The starting design is an 81-residue minibinder that lies against its target, a head decoration protein, using two helices and a loop.

Target sequence: MTEKYELKYDNLIAGGVSPVVSKGETVKSGGVYLRGTVLGRITEGGKLVPVDSSKTDGSERPYAVLAETVDAKEDKAAAVYLTGEFNKDALIFGGSDTVDKHEVVLREIGIFVKTTV

Starting binder sequence: SHYWSYDQIQMGATLLVNNMLKQKLAKGEKVIKDEFIAEVFSRLKNGLGAEYIEPLSDKERAEIVEKALRELGKDPEKVFQ

Co-folded model of the target and the binder:
């Protein structure tokens, strides 16, 4: 039997429901972004950046969670989770934001934040 | 698939330190040095892979977090009071 080892206990993923993955999303240049970063989507062009409630370009609202760490020295394609159940304490926000700022909107788009046991 | 340099580890650490400090302040929680450093590297291992984190000594881990705090304009001694 060819068996891919299942997801081990991951500090980010907190539930058994498989998240919806979108590949090929464009993360805007800006350095190293870690897996677990909550991303907003800039309306013009659709590029993703860390969510930041101080913005007015569309990235002030959450869109997805970064599924893979990338070094975006230039705009870079990356996989993101559009839905899923995530460890509240593993999520990373932009600007001065914390999870409390975005939790309701995240839940509305199918991204549920949980405290790991 | 990717090789992470020491500078990239430092950048990831600075991102996490900033985010974790904001969360601690919002909750009114104390920042306990050893627990804070351990949590930073637990999250970095998740983001970068164990092979980049496990070789770091306790001294190197402390230095990375203290440098991150200084880059964010924070005094480590005051943060870890």
């Amino acid at each position: 039997m060819t068996e891919k080892y299942e997801l081990k206990y991951d500090n980010l993923i907190a539930g058994g429901v498989s998240p919806v993955v979108s590949k090929g999303e464009t993360v805007k240049s800006g350095g190293v972004y870690l897996r677990g970063t909550v991303l907003g989507r800039i309306t013009e062009g659709g590029k993703l950046v860390p969510v930041d409630s101080s913005k007015t370009d569309g990235s002030e609202r959450p869109y997805a969670v970064l599924a893979e760490t990338v070094d975006a020295k230039e705009d870079k394609a990356a996989a993101v989770y559009l839905t899923g159940e995530f460890n509240k304490d593993a999520l990373i926000f932009g600007g001065s934001d914390t999870v409390d700022k975005h939790e309701v909107v995240l839940r509305e788009i199918g991204i549920f934040v949980k405290t790991t046991v | 698939s990717h090789y992470w340099s020491y500078d990239q580890i430092q950048m990831g650490a600075t991102l996490l330190v900033n985010n974790m400090l904001k969360q601690k302040l919002a909750k009114g929680e104390k920042v306990i040095k050893d627990e804070f450093i351990a949590e930073v590297f637990s999250r970095l291992k998740n983001g970068l892979g164990a092979e980049y984190i496990e070789p770091l000594s306790d001294k190197e881990r402390a230095e990375i977090v203290e440098k991150a705090l200084r880059e964010l304009g924070k005094d480590p001694e005051k943060v870890f009071q």

Binder W4, in the loop, rests on target T69 and V70. Helix 1 runs past the target's hydrophobic V32, L34 and I92, then offers polar side chains to the backbone of the target loop spanning L91 to T98. From helix 2, binder L44 and L48 close in on target L34. The structures and effects described here come from a prediction model, and real binding may differ. Each candidate is compared with the template, the best design so far.

## Candidate 1: K22->R

With K22->R in helix 1, predicted binding is unchanged. The lysine hydrogen-bonds to the backbone of target G95 and lies against S96. Arginine keeps only the S96 contact, while binder Q23 picks up target T98, which may offset the loss. The template keeps its lysine.

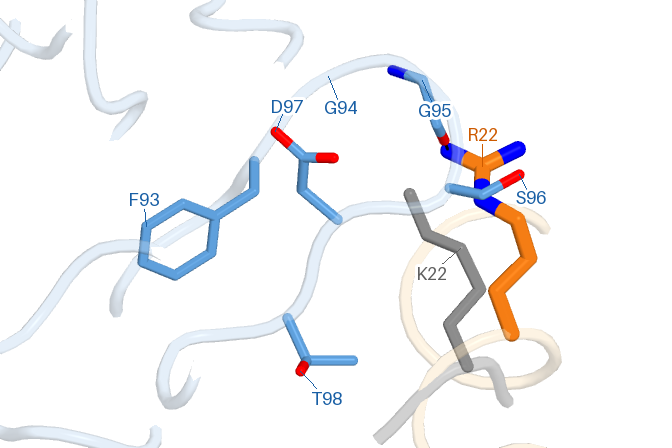
K22->R beside target F93 through T98, with the old side chain gray, the new one orange and target residues blue. Each close-up shows one of several predicted models, with close polar atoms joined by dashes; the description keeps to bonds found in a majority of the models.

## Candidate 2: G12->I

G12->I, in helix 1, is predicted to impair binding. Glycine only grazes target L34, whereas isoleucine presses on both V32 and L34. Elsewhere, however, binder W4 loses target V70 and binder L44 loses target L34. The branched side chain may act as a wedge, making its own contacts at the expense of others.

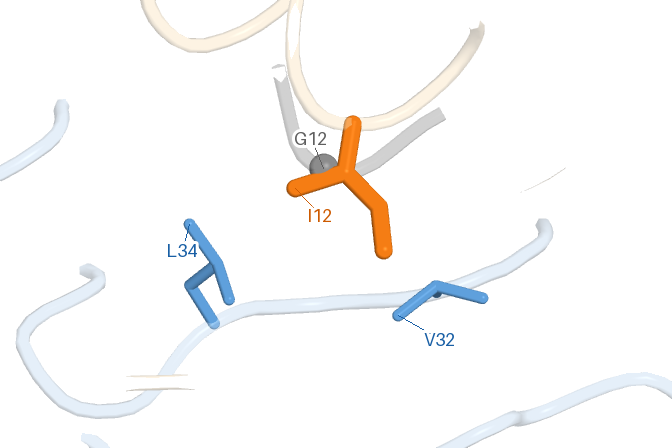
G12->I with target V32 and L34.

## Candidate 3: L16->R and K27->R

Together, L16->R and K27->R in helix 1 sharply reduce predicted binding. In the template, L16 sits against target L34 and I92, and binder K27 forms a salt bridge with target D89. The candidate cannot be placed reliably on the target. A charge in that hydrophobic patch is a plausible cause, but neither mutation is tested alone.

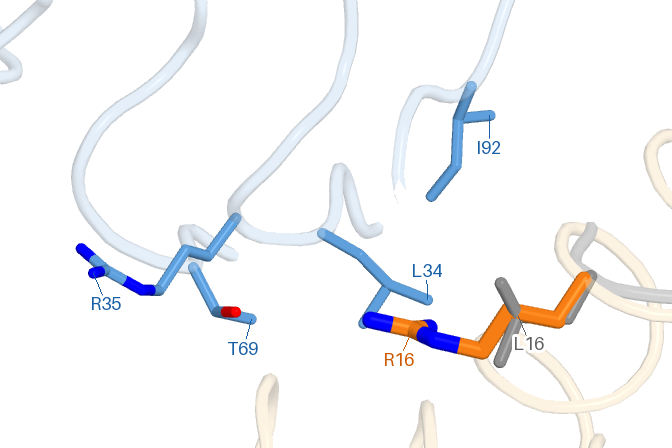
L16->R laid onto the template's pose, near target L34, R35, T69 and I92.

## Candidate 4: W4->L

The loop mutation W4->L comes out far behind in the prediction. Tryptophan spans target T69 and V70, and with leucine the model finds no convincing arrangement of the complex. Both side chains are hydrophobic, which suggests that the size and flat face of the ring matter here.

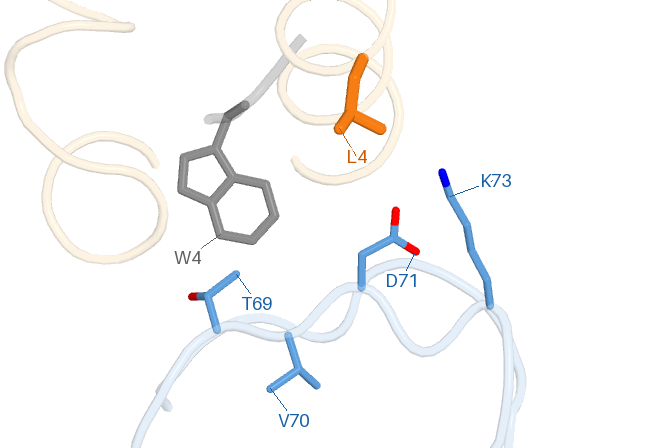
W4->L laid onto the template's pose, beside target T69, V70, D71 and K73.

## Candidate 5: L15->F

L15->F, midway along helix 1, is predicted to be harmless but brings no advantage. Leucine skims target V32 and L34, while phenylalanine reaches Y33, P50 and I92. There seems to be room for a ring, though the contacts do not explain why the extra packing earns nothing. The template stays as it is.

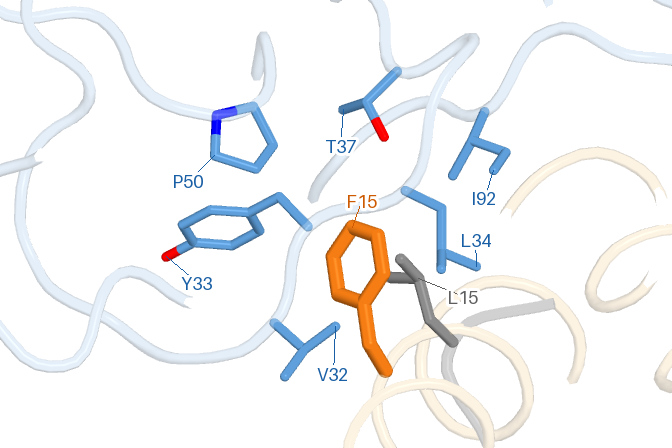
L15->F among target V32, Y33, L34, T37, P50 and I92.

## Candidate 6: M11->W and N19->Y

Placing two aromatics in helix 1, M11->W and N19->Y, is predicted to be harmful. Tryptophan keeps methionine's contact with target V32 and adds G31. Binder N19 hydrogen-bonds to the backbone of both target L91 and F93; tyrosine retains the L91 bond but only leans on F93. That lost bond could matter, as could the added bulk at either site.

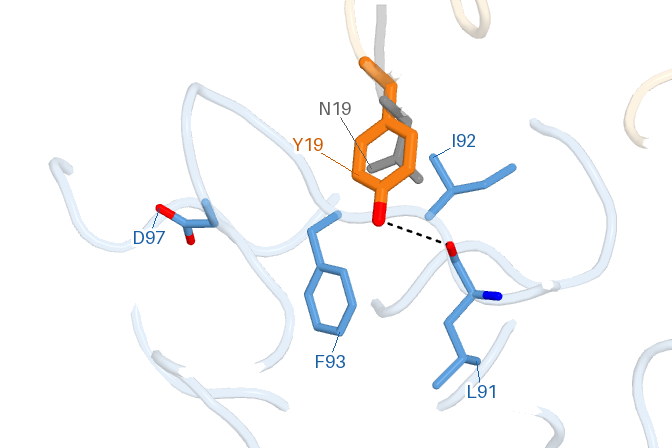
N19->Y with target L91, I92, F93 and D97.

## Candidate 7: N19->V and N46->Y

Predicted binding is reduced when N19->V is paired with N46->Y in helix 2. Valine cannot make asparagine's hydrogen bonds and scarcely reaches target I92 and F93. Tyrosine extends the old contact with target N11 to D10, L12 and A90, and bonds to the backbone of target L12. Binder W4 also loses target V70. The losses may outweigh tyrosine's gains, although the two mutations cannot be separated.

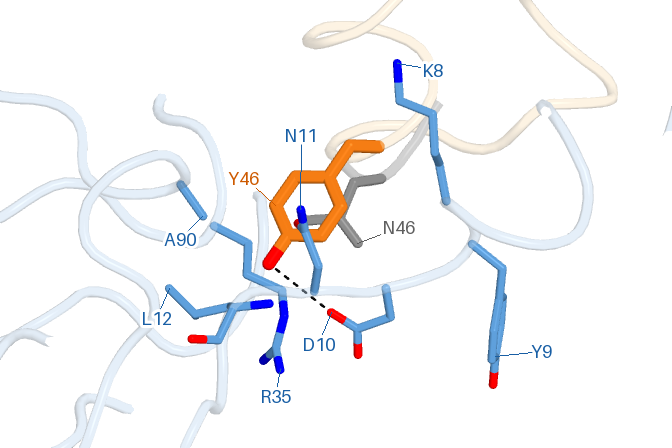
N46->Y near target K8 through L12, R35 and A90.

## Candidate 8: K22->N

K22->N is predicted to improve binding greatly. Like lysine, asparagine bonds to the backbone of target G95 and touches S96. The gains appear elsewhere: binder N18 now also bonds to the backbone of target G95, and binder R43 to that of target L91. A shorter side chain may let the target loop settle closer to both helices. This candidate becomes the template.

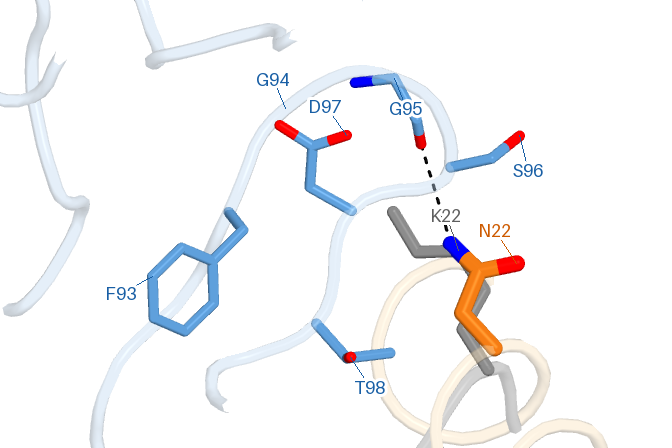
K22->N alongside target F93 through T98.

## Candidate 9: Q8->M and Q23->I

Replacing two helix 1 glutamines, Q8->M and Q23->I, is predicted to impair binding severely. Methionine still lies against target V32 and D71 but gives up glutamine's hydrogen bond to D71. Isoleucine largely loses the contact with target T98. Both sites face polar groups, so either hydrophobic replacement could be costly.

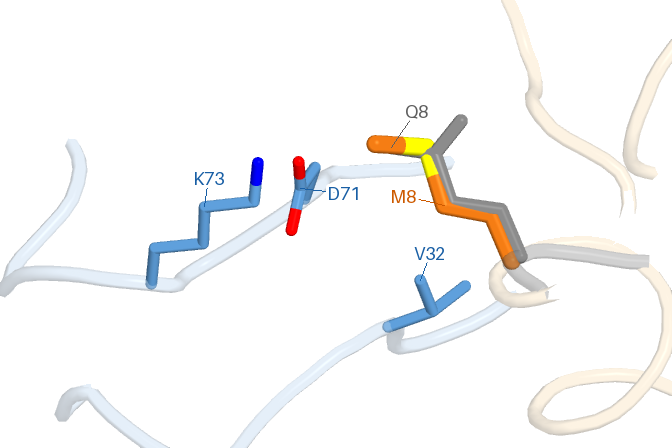
Q8->M with target V32, D71 and K73.

## Candidate 10: N19->E and R43->W

The combination of N19->E and R43->W falls far behind in the prediction. In the template, N19 bonds to the backbone of target F93, and R43, on binder helix 2, to that of target L91. No dependable pose emerges for the candidate. Glutamate's charged side chain cannot donate a hydrogen bond, and tryptophan lacks arginine's flexible reach, so either might unsettle the hold on this loop.

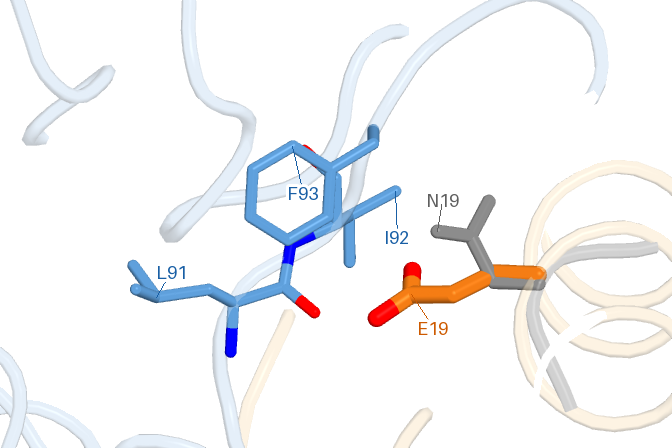
N19->E laid onto the template's pose, next to target L91, I92 and F93.

## Candidate 11: G12->Y

G12->Y is predicted to be very harmful. Glycine sits just within reach of target V32 and L34, and with tyrosine the binder's placement becomes uncertain. Taken with the isoleucine result, this suggests that helix 1 passes too close to the target here to accept a bulky side chain.

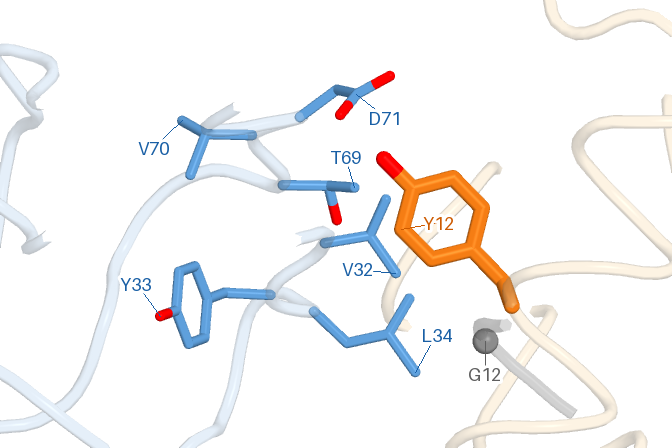
G12->Y with target V32, Y33, L34, T69, V70 and D71.

## Candidate 12: Q23->N

Shortening a helix 1 side chain with Q23->N improves predicted binding. Glutamine rests on target T98, which asparagine only brushes, and binder L15 gains a contact with target Y33. The smaller amide may let the helix seat better, though the local contacts alone do not explain the gain. The mutation joins K22->N in the template.

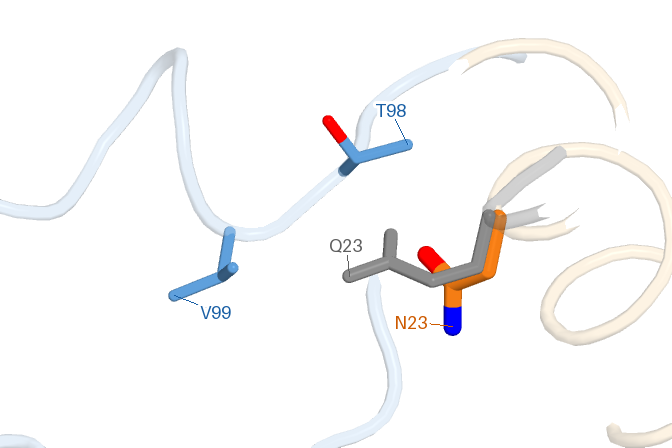
Q23->N beside target T98 and V99.

## Candidate 13: A26->E and L44->E

With a glutamate added to each helix, A26->E and L44->E, predicted binding is much reduced. Alanine hardly meets target T98; its replacement hydrogen-bonds there but approaches the negative charge of target D100. Binder E44 gives up most of leucine's packing on target L34. The pose shifts, and binder L15 loses target Y33 and L34. Charge repulsion and lost hydrophobic cover are both plausible causes.

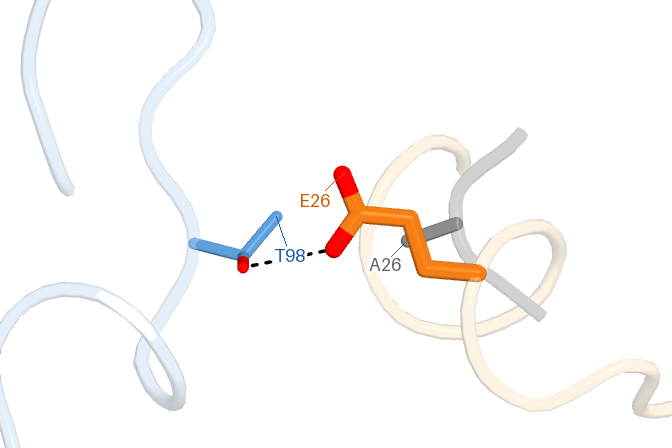
A26->E with target T98.

## Candidate 14: Q8->E

Q8->E comes out behind in the prediction. Glutamate preserves the packing on target V32 and D71, but the hydrogen bond to D71 gives way to two neighboring negative charges. A new salt bridge with target K73 apparently does not compensate. Since the two side chains are so alike in shape, the neutral amide seems to be what suits this site.

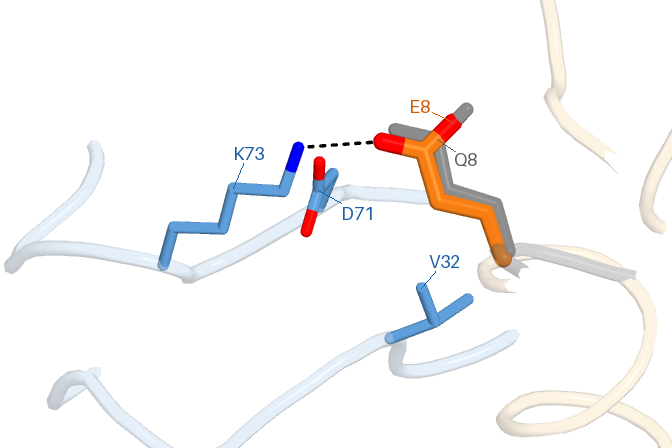
Q8->E near target V32, D71 and K73.

## Candidate 15: N19->S and N46->D

The pair N19->S and N46->D is predicted to be helpful. In the current template, N19 simply rests on target I92, while serine touches both I92 and F93 and bonds to the F93 backbone. Aspartate trades a faint contact with target N11 for packing on D10. Binder N23 and R43 also gain hydrogen bonds to the backbone of target V99 and A90, respectively. A closer fit along the loop may be the reason, but neither mutation can be credited alone. Both enter the template.

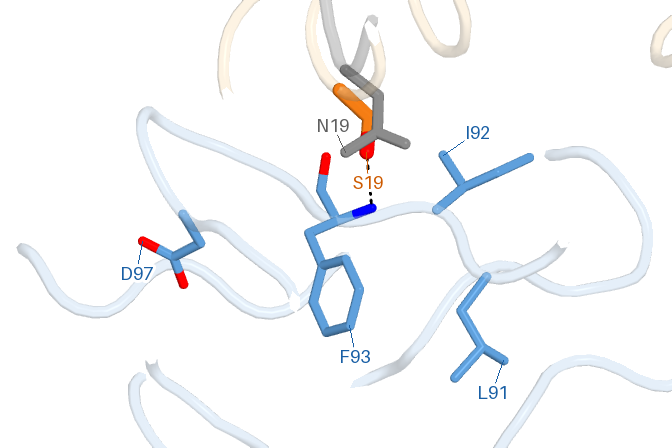
N19->S with target L91, I92, F93 and D97.

## Candidate 16: G12->V and N18->F

Combining G12->V and N18->F in helix 1 is predicted to impair binding heavily. Valine presses on target V32 and L34, which glycine only grazes, and phenylalanine forfeits asparagine's bond to the backbone of target G95. Binder W4 gains contacts, but binder Q8, M11 and L15 each lose one. This fits crowding at position 12, though the missing hydrogen bond may contribute too.

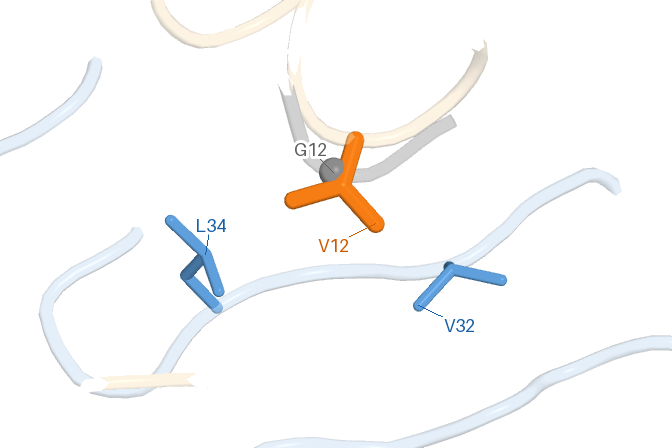
G12->V against target V32 and L34.

## What the predictions favor

The best design is candidate 15, which carries N19->S, K22->N, Q23->N and N46->D. It comes out far ahead of the start in the prediction, with a confidently modelled interface.

Final binder sequence: SHYWSYDQIQMGATLLVNSMLNNKLAKGEKVIKDEFIAEVFSRLKDGLGAEYIEPLSDKERAEIVEKALRELGKDPEKVFQ

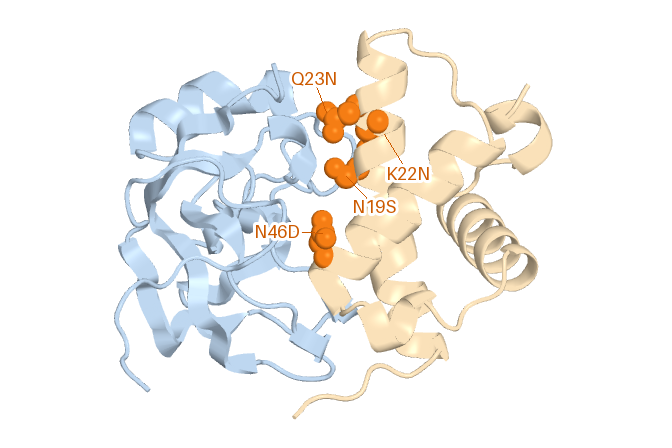
The whole final complex, with the target pale blue, the binder pale orange and side chains that differ from the start as orange spheres.

The predictions favor hydrophobic cover over target V32, Y33, L34 and I92, supplied by binder M11, L15, L16, L44 and L48. Binder position 15 also accepts phenylalanine, while position 12 does best as glycine. Nearby, they favor tryptophan at binder position 4, against target T69 and V70, and a neutral hydrogen-bonding glutamine at position 8, facing target D71.

Along the target stretch from D89 to V99, they favor polar side chains that bond to the backbone: the binder's short N18, S19, N22 and N23, with R43 reaching across from helix 2. The support for S19 and D46 applies to them as a pair.

The changes to avoid, on these predictions, are bulk at binder position 12, a leucine in place of W4 and a negative charge beside target D71. Paired mutations also caution, less directly, against charges on the hydrophobic face and against swapping hydrogen-bonding residues for hydrophobic ones. Added contacts at one position are a poor guide on their own, so judge each side chain by how the rest of the interface fits around it.